# Reading a nanobody interface with a Knr4/Smi1-like protein

The target is a Knr4/Smi1-like domain-containing protein from Gammaproteobacteria, possibly a single domain of it. The site spans helices, strands and loops, and mixes hydrophobic patches with acidic side chains.

Target sequence: MAIKLSIGIDYLDVKDVESKYGIIFPSDYIDFLTKYNGIYIGAGSYCTIPFSKVDDGEIDFQEMYGINTINPSFDLLRANEIRNEVVVLDNPFIIGSDPGGNPFFINCEKSDSAVYYWDRTHIHFDNNFDYQETNEEGNIYKLSDSFYKFYDFIMVNVGGDKKTIKEHL

Starting nanobody: EVQLVESGGGLVQPGGSLRLSCAASGFEARWWQTSWVRQAPGKGLEWIGRISIFGSTYYNPSLKSLVTISRDNSKNTLYLQMNSLRAEDTATYYCARQHRKWMVDGYIWGQGTTVTVSS

Predicted complex (target, then binder):
Amino acid sequence: MAIKLSIGIDYLDVKDVESKYGIIFPSDYIDFLTKYNGIYIGAGSYCTIPFSKVDDGEIDFQEMYGINTINPSFDLLRANEIRNEVVVLDNPFIIGSDPGGNPFFINCEKSDSAVYYWDRTHIHFDNNFDYQETNEEGNIYKLSDSFYKFYDFIMVNVGGDKKTIKEHL
Amino acid sequence: EVQLVESGGGLVQPGGSLRLSCAASGFEARWWQTSWVRQAPGKGLEWIGRISIFGSTYYNPSLKSLVTISRDNSKNTLYLQMNSLRAEDTATYYCARQHRKWMVDGYIWGQGTTVTVSS
Repeated sequence: MAIKLSIGIDYLDVKDVESKYGIIFPSDYIDFLTKYNGIYIGAGSYCTIPFSKVDDGEIDFQEMYGINTINPSFDLLRANEIRNEVVVLDNPFIIGSDPGGNPFFINCEKSDSAVYYWDRTHIHFDNNFDYQETNEEGNIYKLSDSFYKFYDFIMVNVGGDKKTIKEHL
Repeated sequence: EVQLVESGGGLVQPGGSLRLSCAASGFEARWWQTSWVRQAPGKGLEWIGRISIFGSTYYNPSLKSLVTISRDNSKNTLYLQMNSLRAEDTATYYCARQHRKWMVDGYIWGQGTTVTVSS
């Protein structure tokens, strides 16, 4: 298989989503949505990002969600039906997941452009987290200072079949 | 301890329907992606589909019209509904809690439940 990039959407469709949630996306995330609008790491490919804050020193990436996808499993708005479960941030917005379903998300505050990872499956005994989860679930970690730095981490750490195809998700 | 237990298998006639259950214990199933997988006698594993933490499903295209995966969070149980069953659907059916890493040694598997489609 291959790495799938979806079909970029109109800037006004992104603005409609911002309006619906009363949020402002970081400009680099908007650029991603208008250009690619989703990523799926297909069978035969993998993405493993070095990350020293977790016990194994690495995290995996599987997918980023998009607006108006064909398959609801990749739909950004569907994924954000549970955004209120990220209670430690003021304005969280889920943008993707690892193979186990752990969310990647941004905090839609005007001064915060970072990408976060909620390792719900990792034990909460480590001290390298940025936010401790209070319900005996895994901790939350800042991965990068911006969406495009996170996007770069993904693309340079793809292994296996590195072929990229464009396929509406 | 973390455990998955499948049930609901048995003998069913061609054209029939069957719903399999996967009871989860030791963890909340709603927080994990879970897959259904099957293995016909003498064959390899065949992925059926998954359910995401927000309840959306993604299926093997060859099985999409025959199966439906769902989750009941109040019972901590996942389901696989199968319709229009054929002899080639005879298999052991497993549910598997997916891991944050690609490697399968972190997956939790149930013991499986056997479905036989036969006259």

All structures and binding outcomes here are computed predictions, with no affinity measurements behind them. Numbering runs sequentially along each chain and follows no antibody scheme. Every substitution is in the nanobody, and each variant is compared with the parent sequence, meaning the best design up to that point.

## 1. G55K

G55 in CDR2 has no steady contact with the target. With lysine here, predicted affinity is essentially unchanged, and the parent sequence stays. The lysine only grazes target R78, so it probably has little to contribute.

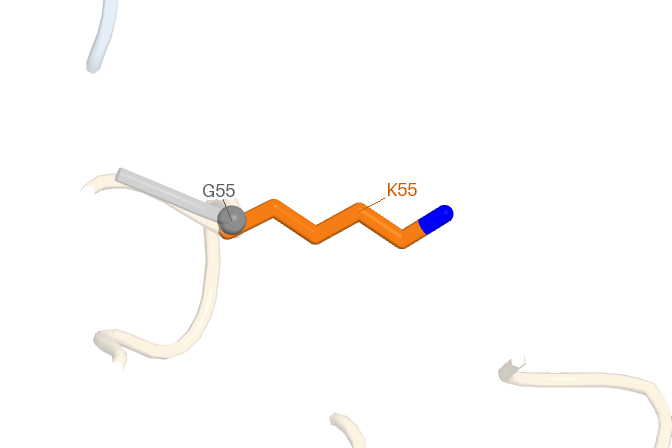
G55K, with no target residue near enough to draw; close-ups show the old side chain in gray, the new one in orange and target residues in blue. Dashes in these pictures mark polar contacts in a single prediction; only those that persist from model to model count as bonds in the text.

## 2. W102F

W102 in CDR3 lies against target I41, Y46, D60, Q62 and P99, and hydrogen-bonds to D60 through both backbone and side chain. Phenylalanine is predicted to improve binding and is carried forward.

F102 gives up the side-chain hydrogen bond, keeps the other contacts and adds target C47 and F61. The smaller ring seems to fit this pocket more snugly.

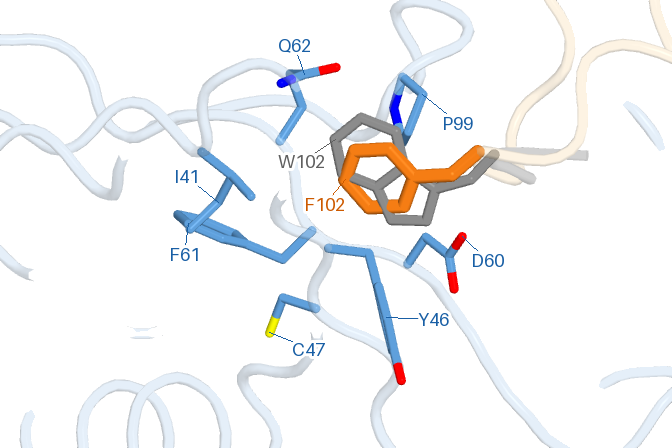
W102F among target I41, Y46, C47, D60, F61, Q62 and P99.

## 3. W31R, W32S and Q98H

In CDR1, W31 rests on target I82, E85, W118 and R120, and W32 on target T121. Q98 in CDR3 hydrogen-bonds to the backbone of target P99. The predicted effect is positive, and all three substitutions enter the parent sequence.

R31 forms a salt bridge with target E137 and a hydrogen bond to the E136 backbone, despite lying against the positive R120. S32 makes little contact, and H98 keeps the bond to P99. Nanobody R30 also pairs with E137. The new charge pairing may explain the gain, but no single substitution can be credited.

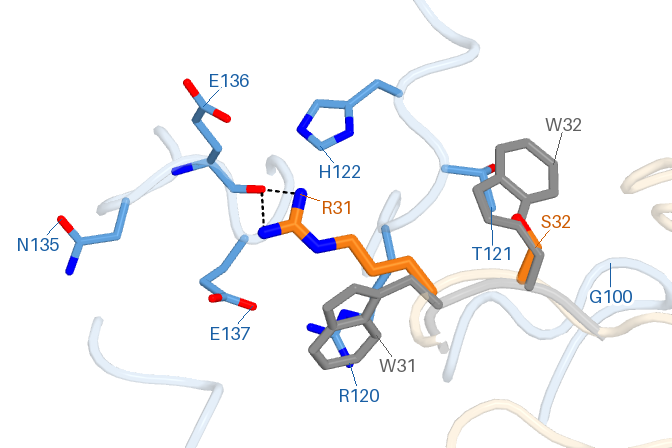
W31R and W32S near target R120, T121, E136 and E137.

## 4. F54Y

F54 in CDR2 nestles among target Y65, R78, A79 and I82. Predicted affinity decreases sharply with tyrosine, so phenylalanine stays.

Y54 loses contact with target R78, and nanobody S56 no longer rests on target S73. The likely problem is the added hydroxyl, which needs room and a hydrogen-bonding partner in a largely nonpolar spot.

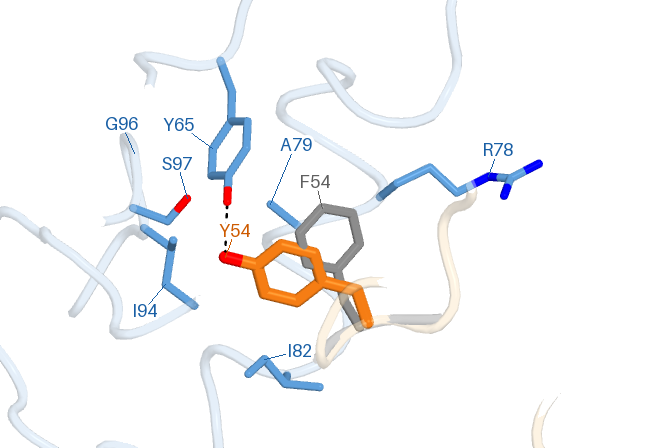
F54Y beside target Y65, R78, A79 and I82.

## 5. F102E

F102 fills the pocket lined by target I41, Y46, C47, F61 and P99, next to D60. Glutamate is computed to be strongly unfavorable and is dropped.

No reliable bound structure emerges. Presumably glutamate both forfeits the ring's packing and brings a negative charge close to target D60.

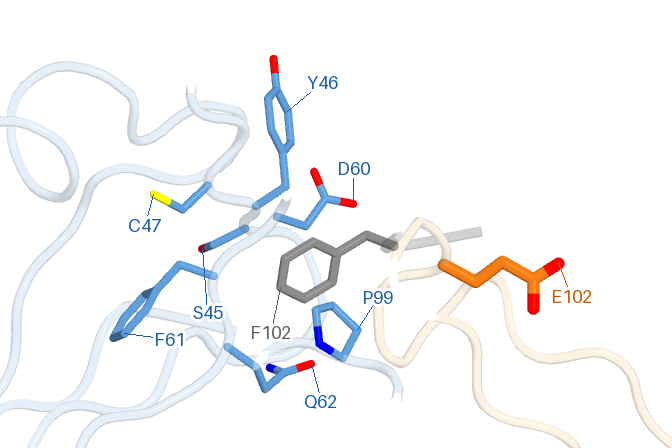
F102E with target Y46, C47, D60, F61 and P99.

## 6. Y58N

Y58 in CDR2 leans on target Y40, N71 and F74. The asparagine variant is much less likely to bind, by the model, and tyrosine is retained.

N58 hydrogen-bonds to target N71 but loses both aromatic neighbors, and nanobody R50 loses its bond to target S73. A small polar contact apparently cannot replace a broad ring surface.

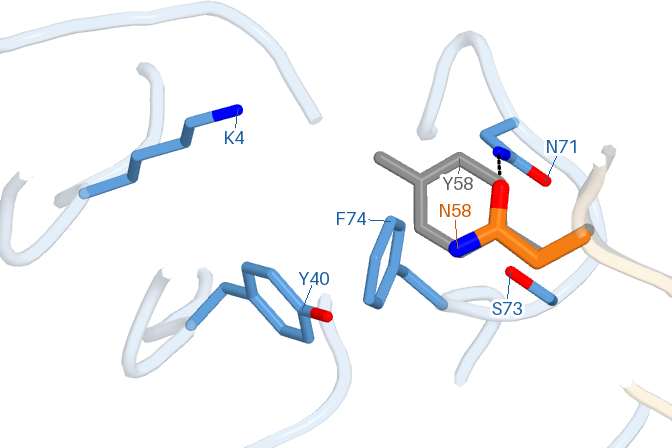
Y58N near target Y40, N71, S73 and F74.

## 7. R50S, S56R and F102L

In CDR2, R50 pairs with target E63 and hydrogen-bonds to S73, while S56 touches target P72 and S73. F102 occupies the pocket around target Y46. Together, the substitutions are predicted to impair binding severely, and none is kept.

The model cannot place this variant with confidence. A lost salt bridge, crowding at position 56 and the missing aromatic ring are all plausible causes.

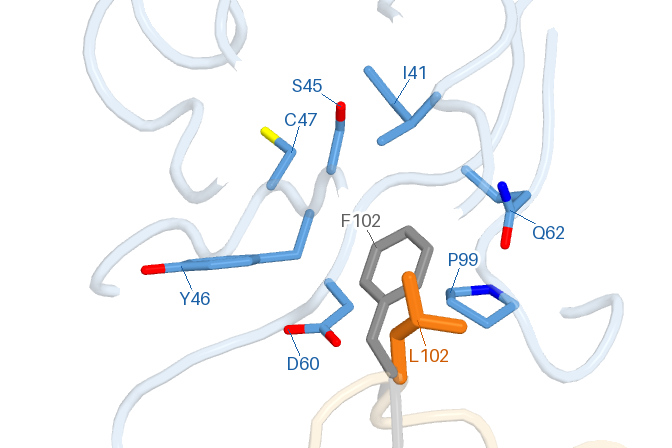
F102L among target I41, Y46, C47, D60 and P99.

## 8. R31D

R31 pairs with target E137, bonds to the E136 backbone and lies against R120. The predicted effect of reversing its charge is strongly negative, so arginine remains.

There is no dependable pose to inspect. Repulsion from target E136 and E137 may outweigh any attraction to R120.

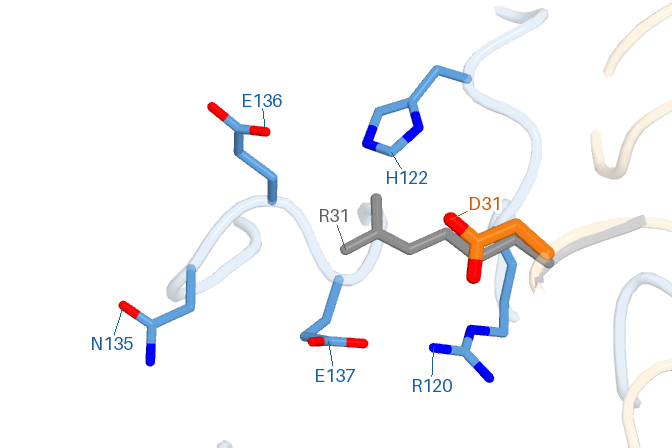
R31D laid onto the parent's pose, near target R120, E136 and E137.

## 9. R100F

R100 in CDR3 forms a salt bridge with target D56 and touches I123 and H124. Predicted affinity decreases greatly with phenylalanine, leaving the parent sequence in place.

The bound arrangement is uncertain, but the result suggests that hydrophobic bulk cannot stand in for arginine's charge and reach.

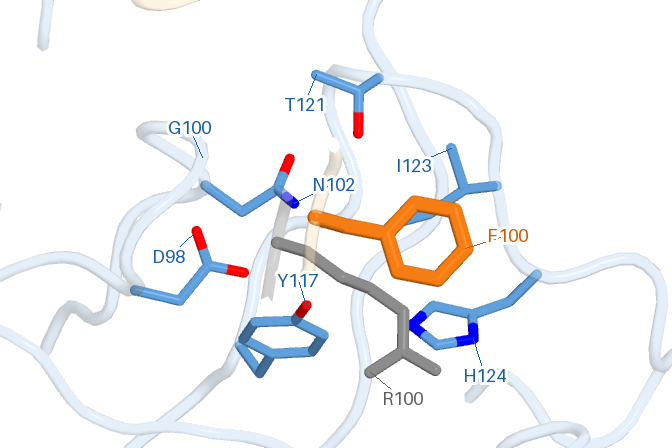
R100F laid onto the parent's pose, near target D98, Y117, I123 and H124.

## 10. R30Q, H98F and K101R

R30 in CDR1 pairs with target E85 and E137. In CDR3, H98 bonds to the target P99 backbone, and K101 pairs with target E58 and D60. The combination is computed to be highly unfavorable and is discarded.

No trustworthy complex is predicted. Glutamine removes a charge and phenylalanine cannot make histidine's hydrogen bond, while arginine preserves lysine's charge. Their separate effects are unknown.

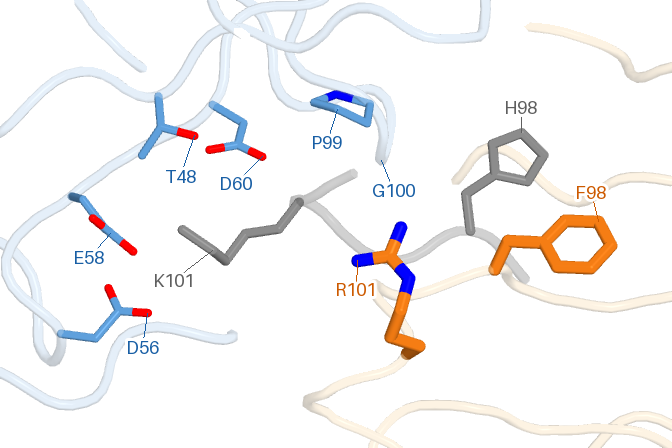
K101R and H98F laid onto the parent's pose, with target D56, E58, D60 and P99.

## 11. S56G

S56 sits against target P72 and S73 and hydrogen-bonds to the P72 backbone. Predicted affinity increases greatly with glycine, and this variant becomes the parent sequence.

G56 itself only brushes the target, but its neighbors gain backbone hydrogen bonds: G55 to target R78, and T57 to the backbone of target S73. Farther off, nanobody R100 gains a salt bridge to target D119, while R30 loses its bridge to E137. Glycine's small size and flexibility probably let CDR2 settle more closely against the helical surface.

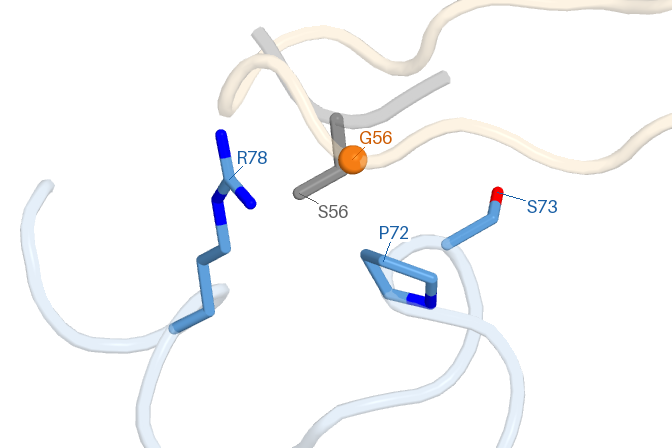
S56G beside target P72, S73 and R78.

## 12. I53R, F54R and G56S

In CDR2, I53 touches target I82 and G101, F54 contacts target Y65, S73, R78, A79 and I82, and G56 skims the surface. This variant is far less likely to bind, by the model, and is set aside.

Its pose is unresolved. Putting charges into a hydrophobic patch near target R78 is probably costly, and G56S undoes the preceding favorable substitution.

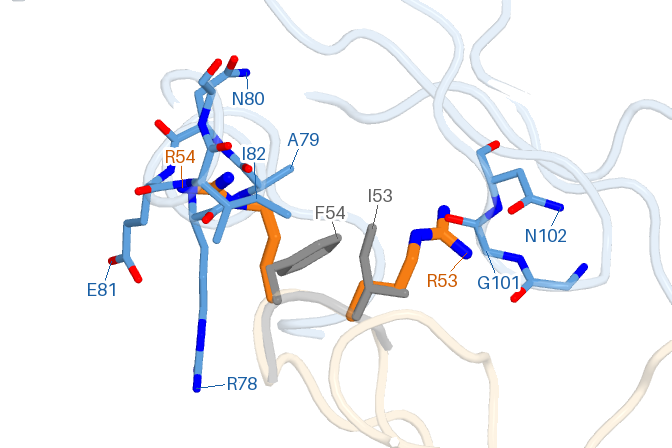
F54R and I53R laid onto the parent's pose, near target R78, A79, I82 and G101.

## 13. H98A

H98 hydrogen-bonds to the backbone of target P99. Alanine is predicted to impair binding, so histidine stays.

A98 hardly reaches target P99 and G100. Among other shifts, nanobody F54 loses target I82 and R100 loses target D119. The missing hydrogen bond may help position the surrounding loops.

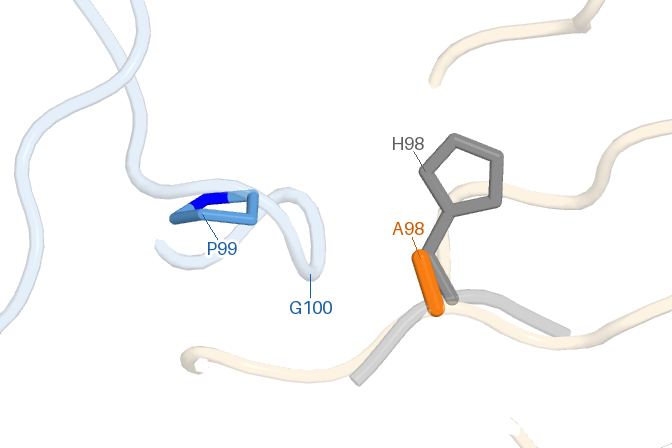
H98A next to target P99 and G100.

## 14. Q33Y

Q33 in CDR1 bonds to the target backbone at P99 through its side chain and at G100 through its own backbone. The predicted effect of tyrosine is about neutral, and the parent sequence is unchanged.

Y33 keeps the G100 bond and trades the P99 bond for others to target E63, Y65 and S97. The richer contacts do not explain the flat result.

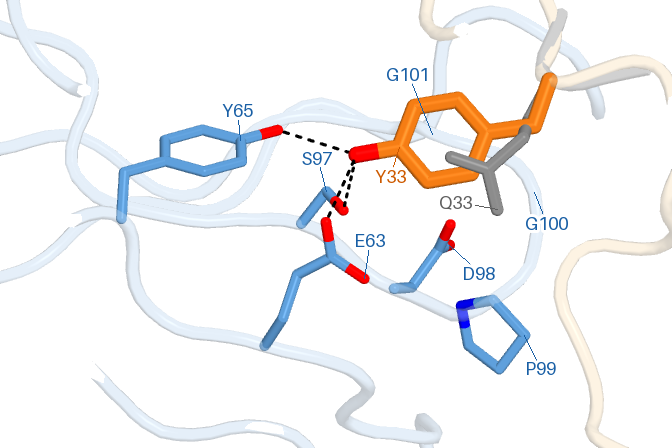
Q33Y among target E63, Y65, S97, P99 and G100.

## 15. I53R, K101R and F102R

I53 contacts target I82 and G101, K101 pairs with target E58 and touches D60, and F102 sits in the pocket around target Y46. These substitutions are computed to be very unfavorable and are not adopted.

R53 gains hydrogen bonds but approaches the positive target R120. R101 forms salt bridges with target D56, E58 and D60. R102 adds polar contacts while losing target Y46, C47 and F61. Lost packing and charge repulsion may outweigh the new bonds, though the causes cannot be separated.

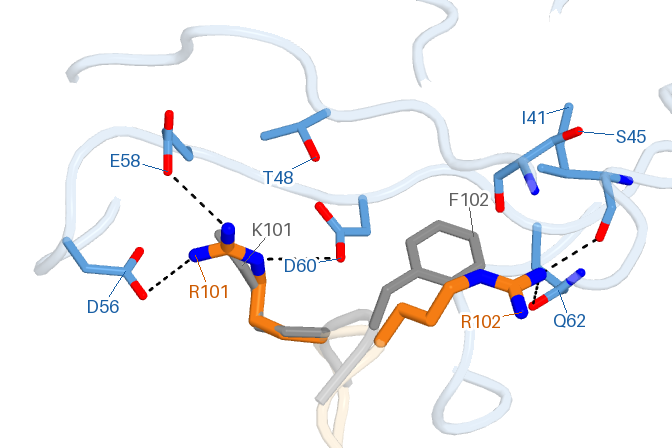
F102R and K101R with target I41, S45, D56, E58, D60 and Q62.

## What the predictions favor

The best design is variant 11, which carries W31R, W32S, S56G, Q98H and W102F. Its predicted binding is far better than that of the starting nanobody.

Final sequence: EVQLVESGGGLVQPGGSLRLSCAASGFEARRSQTSWVRQAPGKGLEWIGRISIFGGTYYNPSLKSLVTISRDNSKNTLYLQMNSLRAEDTATYYCARHHRKFMVDGYIWGQGTTVTVSS

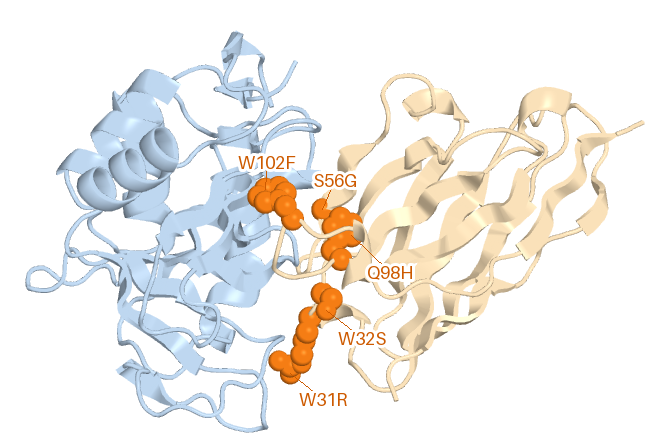
The final complex, with the target in pale blue, the nanobody in pale orange and side chains that differ from the start as orange spheres.

The predictions favor closely fitted aromatic anchors on the nanobody: phenylalanine at 102 in the pocket around target Y46, phenylalanine at 54 against target Y65 and A79, and tyrosine at 58 against target Y40 and F74. Around them, they favor arginine at 31 facing target E137 and at 100 facing target D56 and D119. Nanobody R30, R50 and K101 also form salt bridges, and I53 adds hydrophobic contact, though none of these is tested alone.

Backbone hydrogen bonds appear to matter too, with glycine preferred at 56 and a side chain at 98 that can bond to target P99. Positions 33 and 55 tolerate the substitutions tried. Avoid acids at 31 or 102, a hydroxyl on the ring at 54, and trading aromatic packing for extra polar contacts.